User: The target is the ASCH domain-containing protein from Acidilobus, and the binder is a 66-residue minibinder.
Target sequence: MARSLSMLTVKKKYLKLILSGRKTSTIRLGNLQVRGRYLKVVSSGRPVAVVRVEEVIHKKVKDLTDEDAELDGFSGLAELFRELRSIYGDFMLEDDITIIRFSLVRAIEGSEAGGNHGAPRGRISTRGVDVNRTSLQSQIKRAERR
Starting binder sequence: NPPPIPSDEALEEMYRAVYGEEPTMEQMLEFFLMLWGPVEIPEGMTPEEALRYAKEKAAERRRAQQ

Structure prediction before any mutation:
């Protein structure tokens, strides 16, 4: 039975590649599933983007190609394998891998590389007190006049 | 190119992916404005009306970038 993936945890350098469109897939060791059409991208413990899952591909390590590596943001298989060893240590050519192909929906405010929606920090890391939403509150105040 | 304006269902799915809970309509509006950008909301709208208005304005903005 395949394990479910609920988020994409990425290092800061790979977040920049996602936000620029250079990285449109991620390769994970194991046989993984994605339950919904969207995943949050997490960096340094914080949600920083939302991606739409376009395709989930299951292969063996031995079947990875240079194209797979390039869509993951690497120059080719050599760089990809160095990164996979860095993350997972030793693995076998017959081990299962999962490729998740995705497209960026939006960066979430406060992301380092591409927070283009401009709004102040949202509720992503806060509790349920929403009356403190500065930009939304400012819009309501400016529109509300006697 | 800016992403297409999501349906309410898609926006709800995105909210669940980020927060792990069902949004209220007010939370949907706040979430939409956070992701697609601020909009001046006319006085007297319900959250549902405001969301429809915000989506329309975001769509106009998107078309203008053609």
């Amino acid at each position: 039975m395949a394990r479910s993936l609920s988020m994409l945890t990425v290092k800061k350098k790979y977040l920049k590649l996602i936000l620029s469109g250079r990285k449109t897939s991620t390769i994970r060791l194991g046989n993984l599933q994605v339950r919904g059409r969207y995943l949050k991208v997490v960096s340094s413990g914080r949600p920083v983007a939302v991606v739409r899952v376009e395709e989930v591909i299951h292969k063996k390590v031995k079947d990875l190609t240079d194209e797979d590596a390039e869509l993951d943001g690497f120059s080719g298989l050599a760089e990809l394998f160095r990164e996979l060893r860095s993350i997972y240590g030793d693995f076998m050519l017959e081990d299962d891998i999962t490729i998740i192909r995705f497209s960026l929906v939006r960066a979430i405010e406060g992301s380092e590389a591409g927070g283009n929606h401009g709004a102040p920090r949202g509720r992503i890391s806060t509790r349920g007190v929403d009356v403190n939403r500065t930009s939304l509150q400012s819009q309501i105040k400016r529109a509300e006049r006697r | 190119n800016p992403p297409p304006i999501p349906s309410d269902e898609a926006l709800e799915e995105m909210y669940r992916a980020v927060y792990g809970e069902e949004p209220t309509m007010e939370q949907m509006l706040e979430f939409f404005l956070m992701l697609w950008g601020p909009v001046e909301i006319p006085e007297g709208m319900t959250p549902e009306e405001a969301l429809r208005y915000a989506k329309e304005k975001a769509a106009e903005r998107r078309r203008a970038q053609q």
Every structure and binding outcome discussed here is computed, not measured, so each effect is a prediction. Should I prioritize Y19H/L33F when choosing which binders to make?

Model: No particular reason; predicted binding is about unchanged, so the parent sequence stays as it is. Y19 sits on the binder's first helix and L33 on its second. H19 is smaller and more polar than tyrosine, while F33 adds an aromatic ring. Neither the parent nor this design is placed on the target with confidence, so no contacts can explain the result.

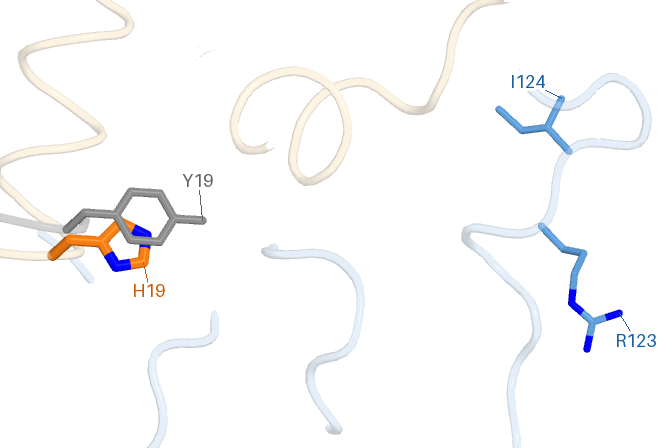
Y19H beside the target's R123 and I124, with the old side chain in gray, the new one in orange and target residues in blue. In every panel, a dashed line is a polar contact in that particular model; the description keeps to bonds found in a majority of the models.

User: Where does the V18L variant land relative to the parent sequence?

Model: Below it, by prediction, so V18 is kept. This first-helix mutation swaps one greasy side chain for a slightly larger one. With the binding pose still uncertain on both sides of the change, the cause stays open.

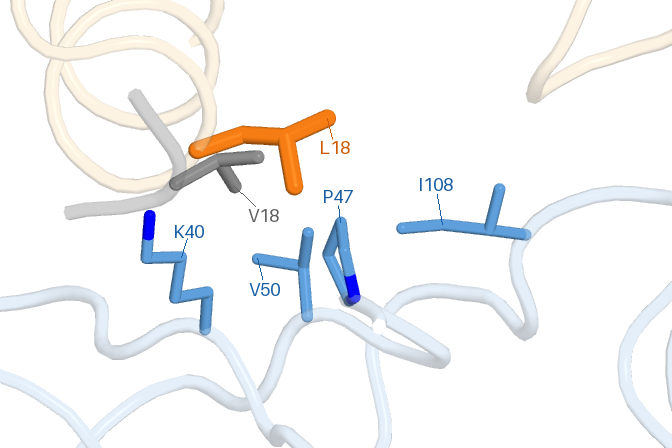
V18L, drawn with the target's K40, P47, V50 and I108.

User: I'm working through a panel of designs. Does Y19F make the binder stick better to the target?

Model: No, predicted binding stays roughly where it was, and the parent sequence is unchanged. F19 keeps tyrosine's ring but loses its hydroxyl. That suggests the hydroxyl matters little here, though there is no dependable pose to confirm it.

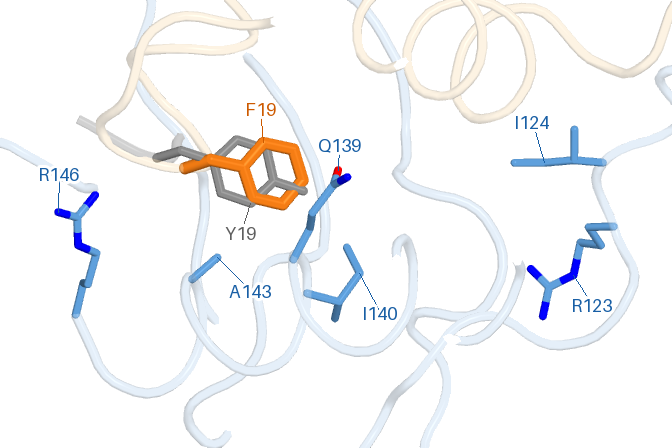
Y19F, drawn with the target's R123, I124, Q139, I140, A143 and R146.

User: Give a verdict on W36Y: tighter, looser, or same binding?

Model: Looser, according to the prediction, so W36 stays. This second-helix position goes from a large aromatic side chain to a smaller one with a hydroxyl. Lost greasy surface is a possible reason, but the models don't yet place W36 reliably against the target.

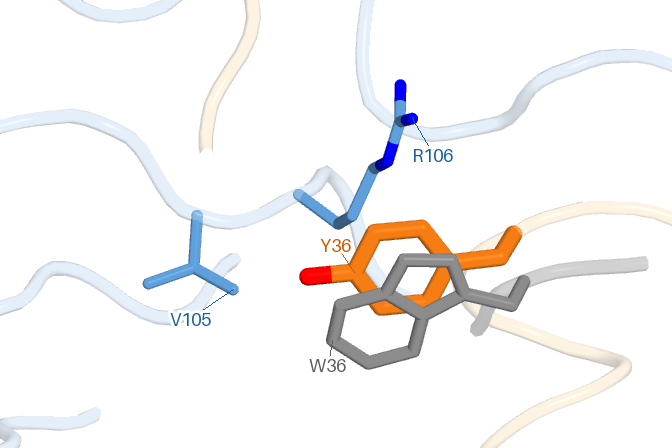
W36Y, drawn with the target's V105 and R106.

User: Consider A17L/E43M. Does it raise, lower, or preserve binding to the target?

Model: It lowers predicted binding, and neither mutation is carried forward. L17 puts a bulkier side chain on the first helix, and M43 replaces a negative charge in a loop with a greasy chain. They were changed together, so the loss can't be assigned to either one, and the uncertain pose offers no contacts to help.

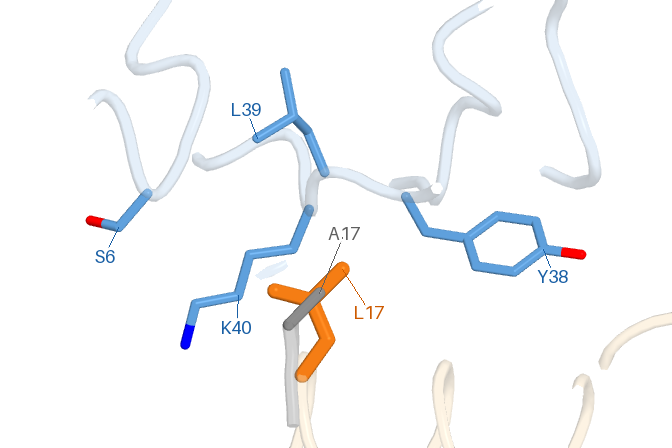
A17L, drawn with the target's S6, Y38, L39 and K40.

User: Should I prioritize E13M when choosing which binders to make?

Model: No, deprioritize it; binding is predicted to fall, and E13 remains. The mutation removes a negative charge from the first helix and leaves a greasy side chain of similar length. Losing that charge may be what hurts, but without a trustworthy pose this is only a guess.

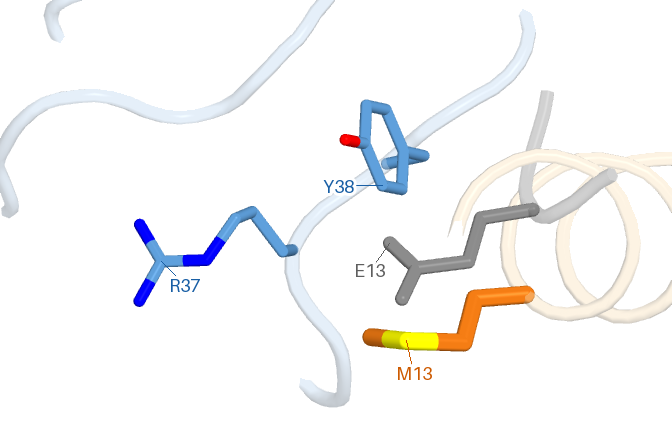
E13M, drawn with the target's R37 and Y38.

User: Where does A10D/R62A land relative to the parent sequence?

Model: Far above it in the predictions, so both mutations enter the parent sequence. The binder now has a confident modelled pose. D10, on the first helix, forms a salt bridge with the target's R37 and rests against its Y38, whereas the small, neutral A10 could offer no such charge pairing. A62, on the third helix, has no steady target contact. D10 is the likelier contributor, but the two mutations were not separated.

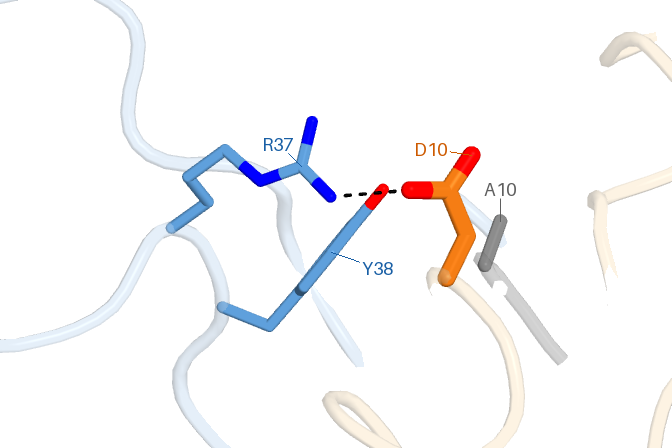
A10D, drawn with the target's R37 and Y38.

User: With those two in place, does Y19S make the binder stick better?

Model: No, it makes predicted binding worse, and Y19 stays. In the parent pose Y19 has no steady target contact. S19 makes only slight contact with the target's Q139 and A143. The pose also shifts, bringing V18 against the target's I140 and L29 against its V129, yet these extra contacts don't translate into a better prediction. Serine's small size may be a drawback, since the larger F19 was tolerated in the starting sequence.

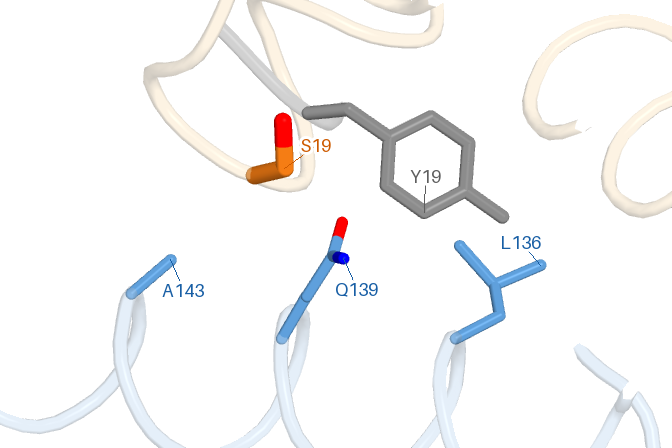
Y19S, drawn with the target's L136, Q139 and A143.

User: Give a verdict on E13W/Y19R: tighter, looser, or same binding?

Model: Much looser, as predicted, and the confident pose is lost. The parent sequence stands. There, E13 forms a salt bridge with the target's R37, hydrogen-bonds to that residue's backbone, and packs against R37 and Y38. W13 cannot supply the negative charge, which probably contributes to the loss. R19 changed at the same time, so its share is unknown.

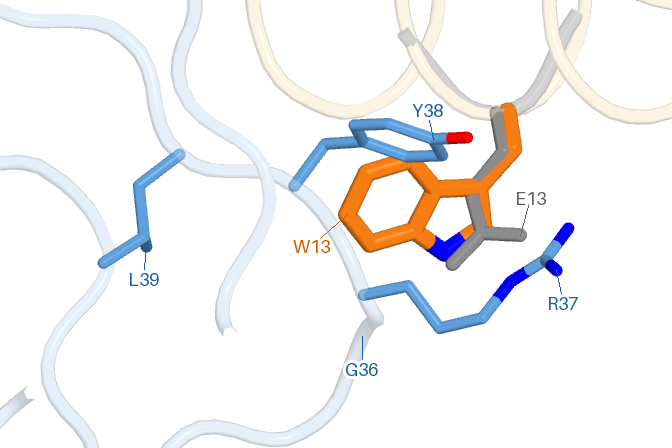
E13W, laid onto the parent's pose, with the target's G36, R37, Y38 and L39.

User: Consider E21Q/F31L. Does it raise, lower, or preserve binding to the target?

Model: It lowers predicted binding, so neither mutation is kept. Q21, in a loop, loses a negative charge, and L31, on the second helix, loses an aromatic ring. Neither position steadily touches the target before or after. The pose shifts, D10 gains a hydrogen bond to the target's Y38, and A17 packs against its L39. Those gains don't explain a worse result, so the cause is unclear.

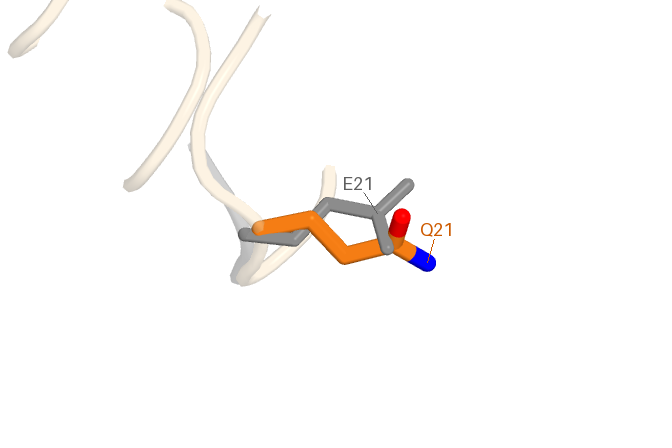
E21Q, with the old binder laid onto the new pose and no target residue close enough to be drawn.

User: Should I prioritize E13K/E21F when choosing which binders to make?

Model: No, deprioritize it; predicted binding falls sharply and the confident pose disappears. The parent sequence keeps both glutamates. K13 puts a positive charge where E13 had paired with the target's positive R37, so repulsion is a plausible reason. F21 came along too, although E21 had no steady target contact, so the pair can't be fully untangled.

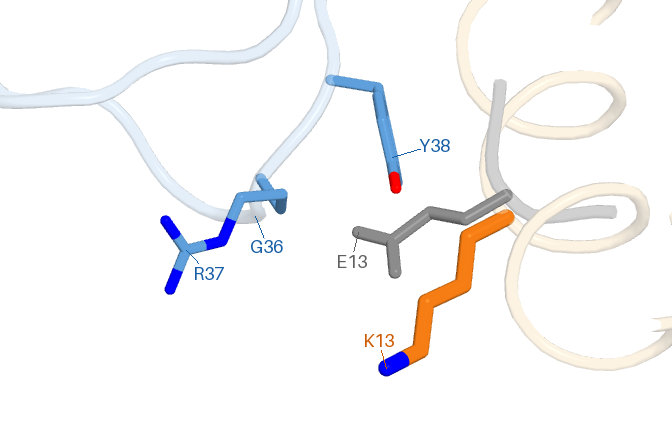
E13K, drawn with the target's G36, R37 and Y38.

User: Where does M14L land relative to the parent sequence?

Model: Far below it, by prediction, with no reliable pose left. M14 stays. On the first helix, it packs against the target's Y38, V50 and V105. Leucine is greasy too, so greasiness alone doesn't settle the matter. Methionine's longer, more flexible chain may suit this patch better, but the contacts can't prove that.

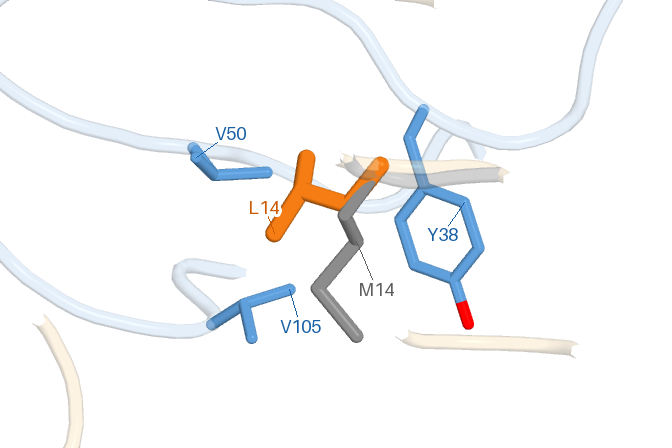
M14L, laid onto the parent's pose, with the target's Y38, V50 and V105.

User: Does A17F make the binder stick better to the target?

Model: No, it makes predicted binding much worse, and A17 is retained. The parent's small alanine packs against the target's Y38. F17 is far bulkier, and its pose is no longer confident. Too little room for a large side chain is a reasonable inference, and it would also fit the weaker result for A17L/E43M.

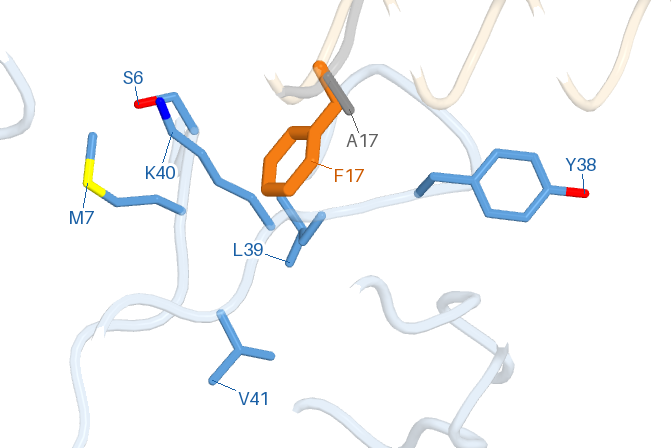
A17F, laid onto the parent's pose, with the target's S6, M7, Y38, L39, K40 and V41.

User: Give a verdict on E40Y: tighter, looser, or same binding?

Model: About the same, as modelled, so the parent sequence doesn't change. E40 is in a loop and has no steady target contact. Y40 does pack against the target's I124, as an aromatic side chain can, but the pose shifts as well. The new contact brings no clear predicted benefit.

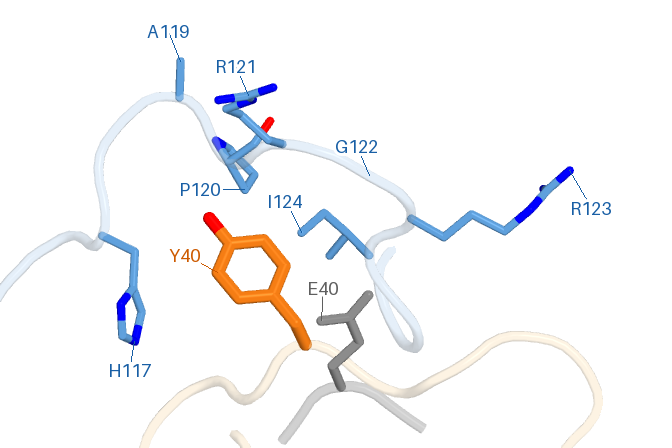
E40Y, drawn with the target's H117, A119, P120, R121, G122, R123 and I124.

User: Consider L35I. Does it raise, lower, or preserve binding to the target?

Model: It lowers predicted binding by a large margin, and the confident pose goes with it. L35 stays. On the second helix, its side chain packs against the target's R106 and I108, while its backbone hydrogen-bonds to R106. Isoleucine is just as greasy but branches differently, so side-chain shape may be what matters here.

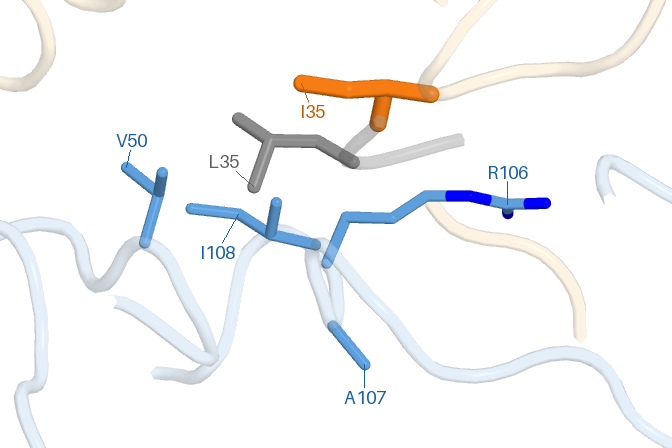
L35I, drawn with the target's V50, R106, A107 and I108.

User: Should I prioritize E40K when choosing which binders to make?

Model: Yes, prioritize it; predicted binding rises, and K40 joins D10 and A62 in the parent sequence. The mutation swaps a negative charge for a positive one in the loop. Neither E40 nor K40 has a steady target contact, though the pose shifts. The contacts therefore don't explain the gain.

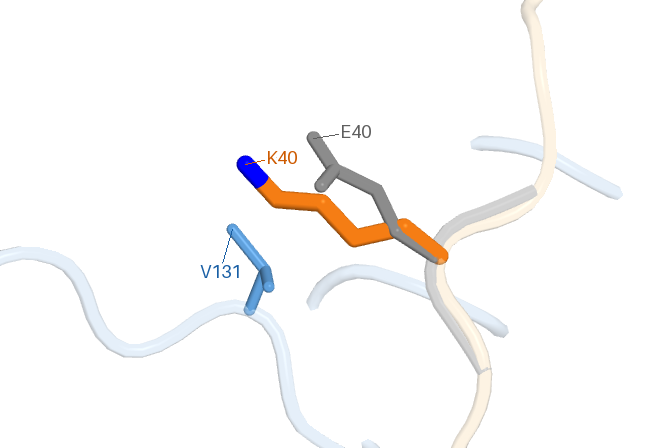
E40K, with the old binder laid onto the new pose, and the target's V131.

User: On that updated parent sequence, where does A17P land?

Model: Far below it in the predictions, again without a confident pose, so A17 remains. Alanine suits a helix and packs against the target's Y38. Proline tends to disrupt a helix when placed inside one, which probably disturbs the binder's first helix and the contacts it carries.

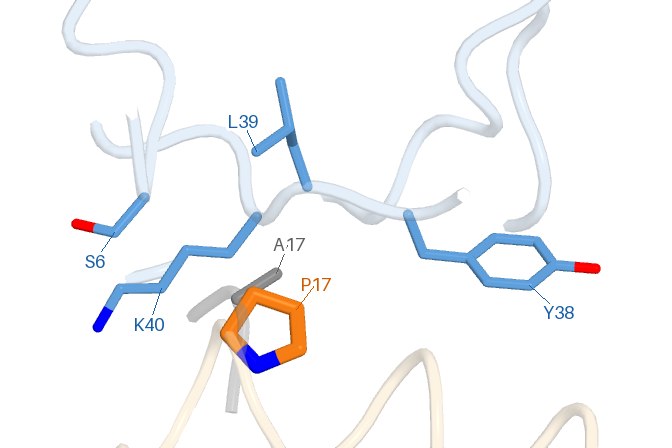
A17P, drawn with the target's S6, Y38, L39 and K40.

User: Does M34Y make the binder stick better to the target?

Model: No, predicted binding becomes much worse, and M34 is kept. On the second helix, M34 packs against the target's I108. Y34 keeps that contact, adds packing on A119, and hydrogen-bonds to the backbone of I108. But the pose shifts, and E13 loses its hydrogen bond to the backbone of the target's R37 and its packing there. The local gains evidently don't make up for the change, though the contacts don't show exactly why.

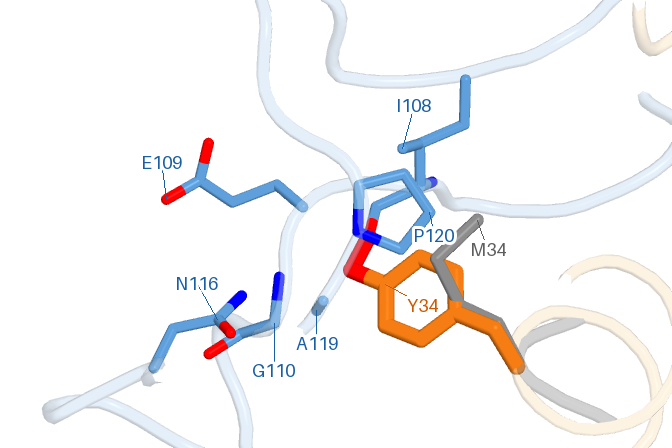
M34Y, with the old binder laid onto the new pose, and the target's I108, E109, G110, N116, A119 and P120.

User: Give a verdict on V18W: tighter, looser, or same binding?

Model: Much tighter, by prediction, so W18 enters the parent sequence. The backbone at position 18 hydrogen-bonds to the target's K40 both before and after. The new side chain also packs against the target's P47, V48, A49, V50 and I108. Broad aromatic cover over this mostly greasy patch is the likely benefit. E13 again loses its hydrogen bond to R37's backbone and its packing on R37, so those losses alone need not sink a design.

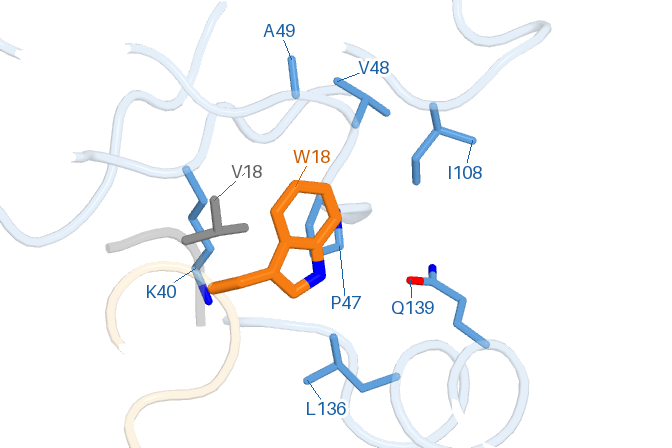
V18W, drawn with the target's K40, P47, V48, A49, I108, L136 and Q139.

User: Which sequence comes out best overall?

Model: The best predicted design carries A10D, R62A, E40K and V18W.
Final binder sequence: NPPPIPSDEDLEEMYRAWYGEEPTMEQMLEFFLMLWGPVKIPEGMTPEEALRYAKEKAAERARAQQ

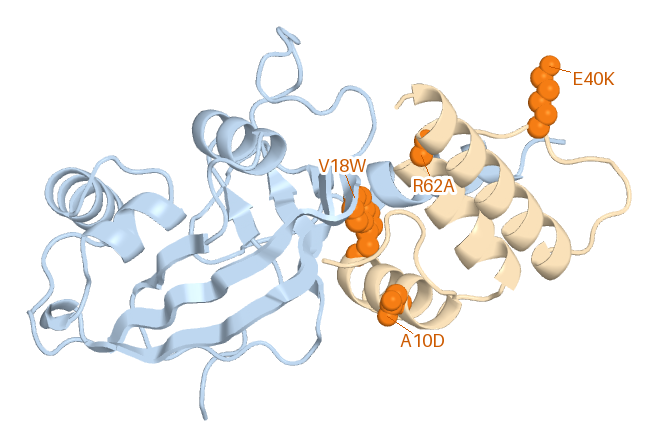
The whole final complex, with the target in pale blue, the binder in pale orange and side chains that differ from the start as orange spheres.

User: What does this target want from a binder?

Model: The predictions favor two helices that combine negative charge at one edge with well-fitted greasy side chains. On the first helix, D10 and E13 both pair with the target's positive R37. Keep acids there: every replacement tried at 13 scored worse, though W13 and K13 each came with a second mutation, and D10 arrived alongside A62.

M14 should stay methionine, since even leucine is predicted to be costly. Position 17 favors small alanine, next to the target's Y38 and L39; avoid bulk and proline. Position 18 favors tryptophan over the target's P47 to V50 strand and I108. Don't read that as "any larger side chain": L18 fell short, although it was tried in the starting sequence.

On the second helix, keep M34 and L35 against the target's I108, with L35 also reaching R106, and W36 against V105 and R106. Similar-looking swaps at these positions are predicted to hurt.

Away from the steady contacts, K40 is favored for reasons the contacts don't reveal, and Y19 is best not cut down to serine. One concern remains: the binder's E26 sits near the target's E144, where like charges may repel. No replacement there has been tested.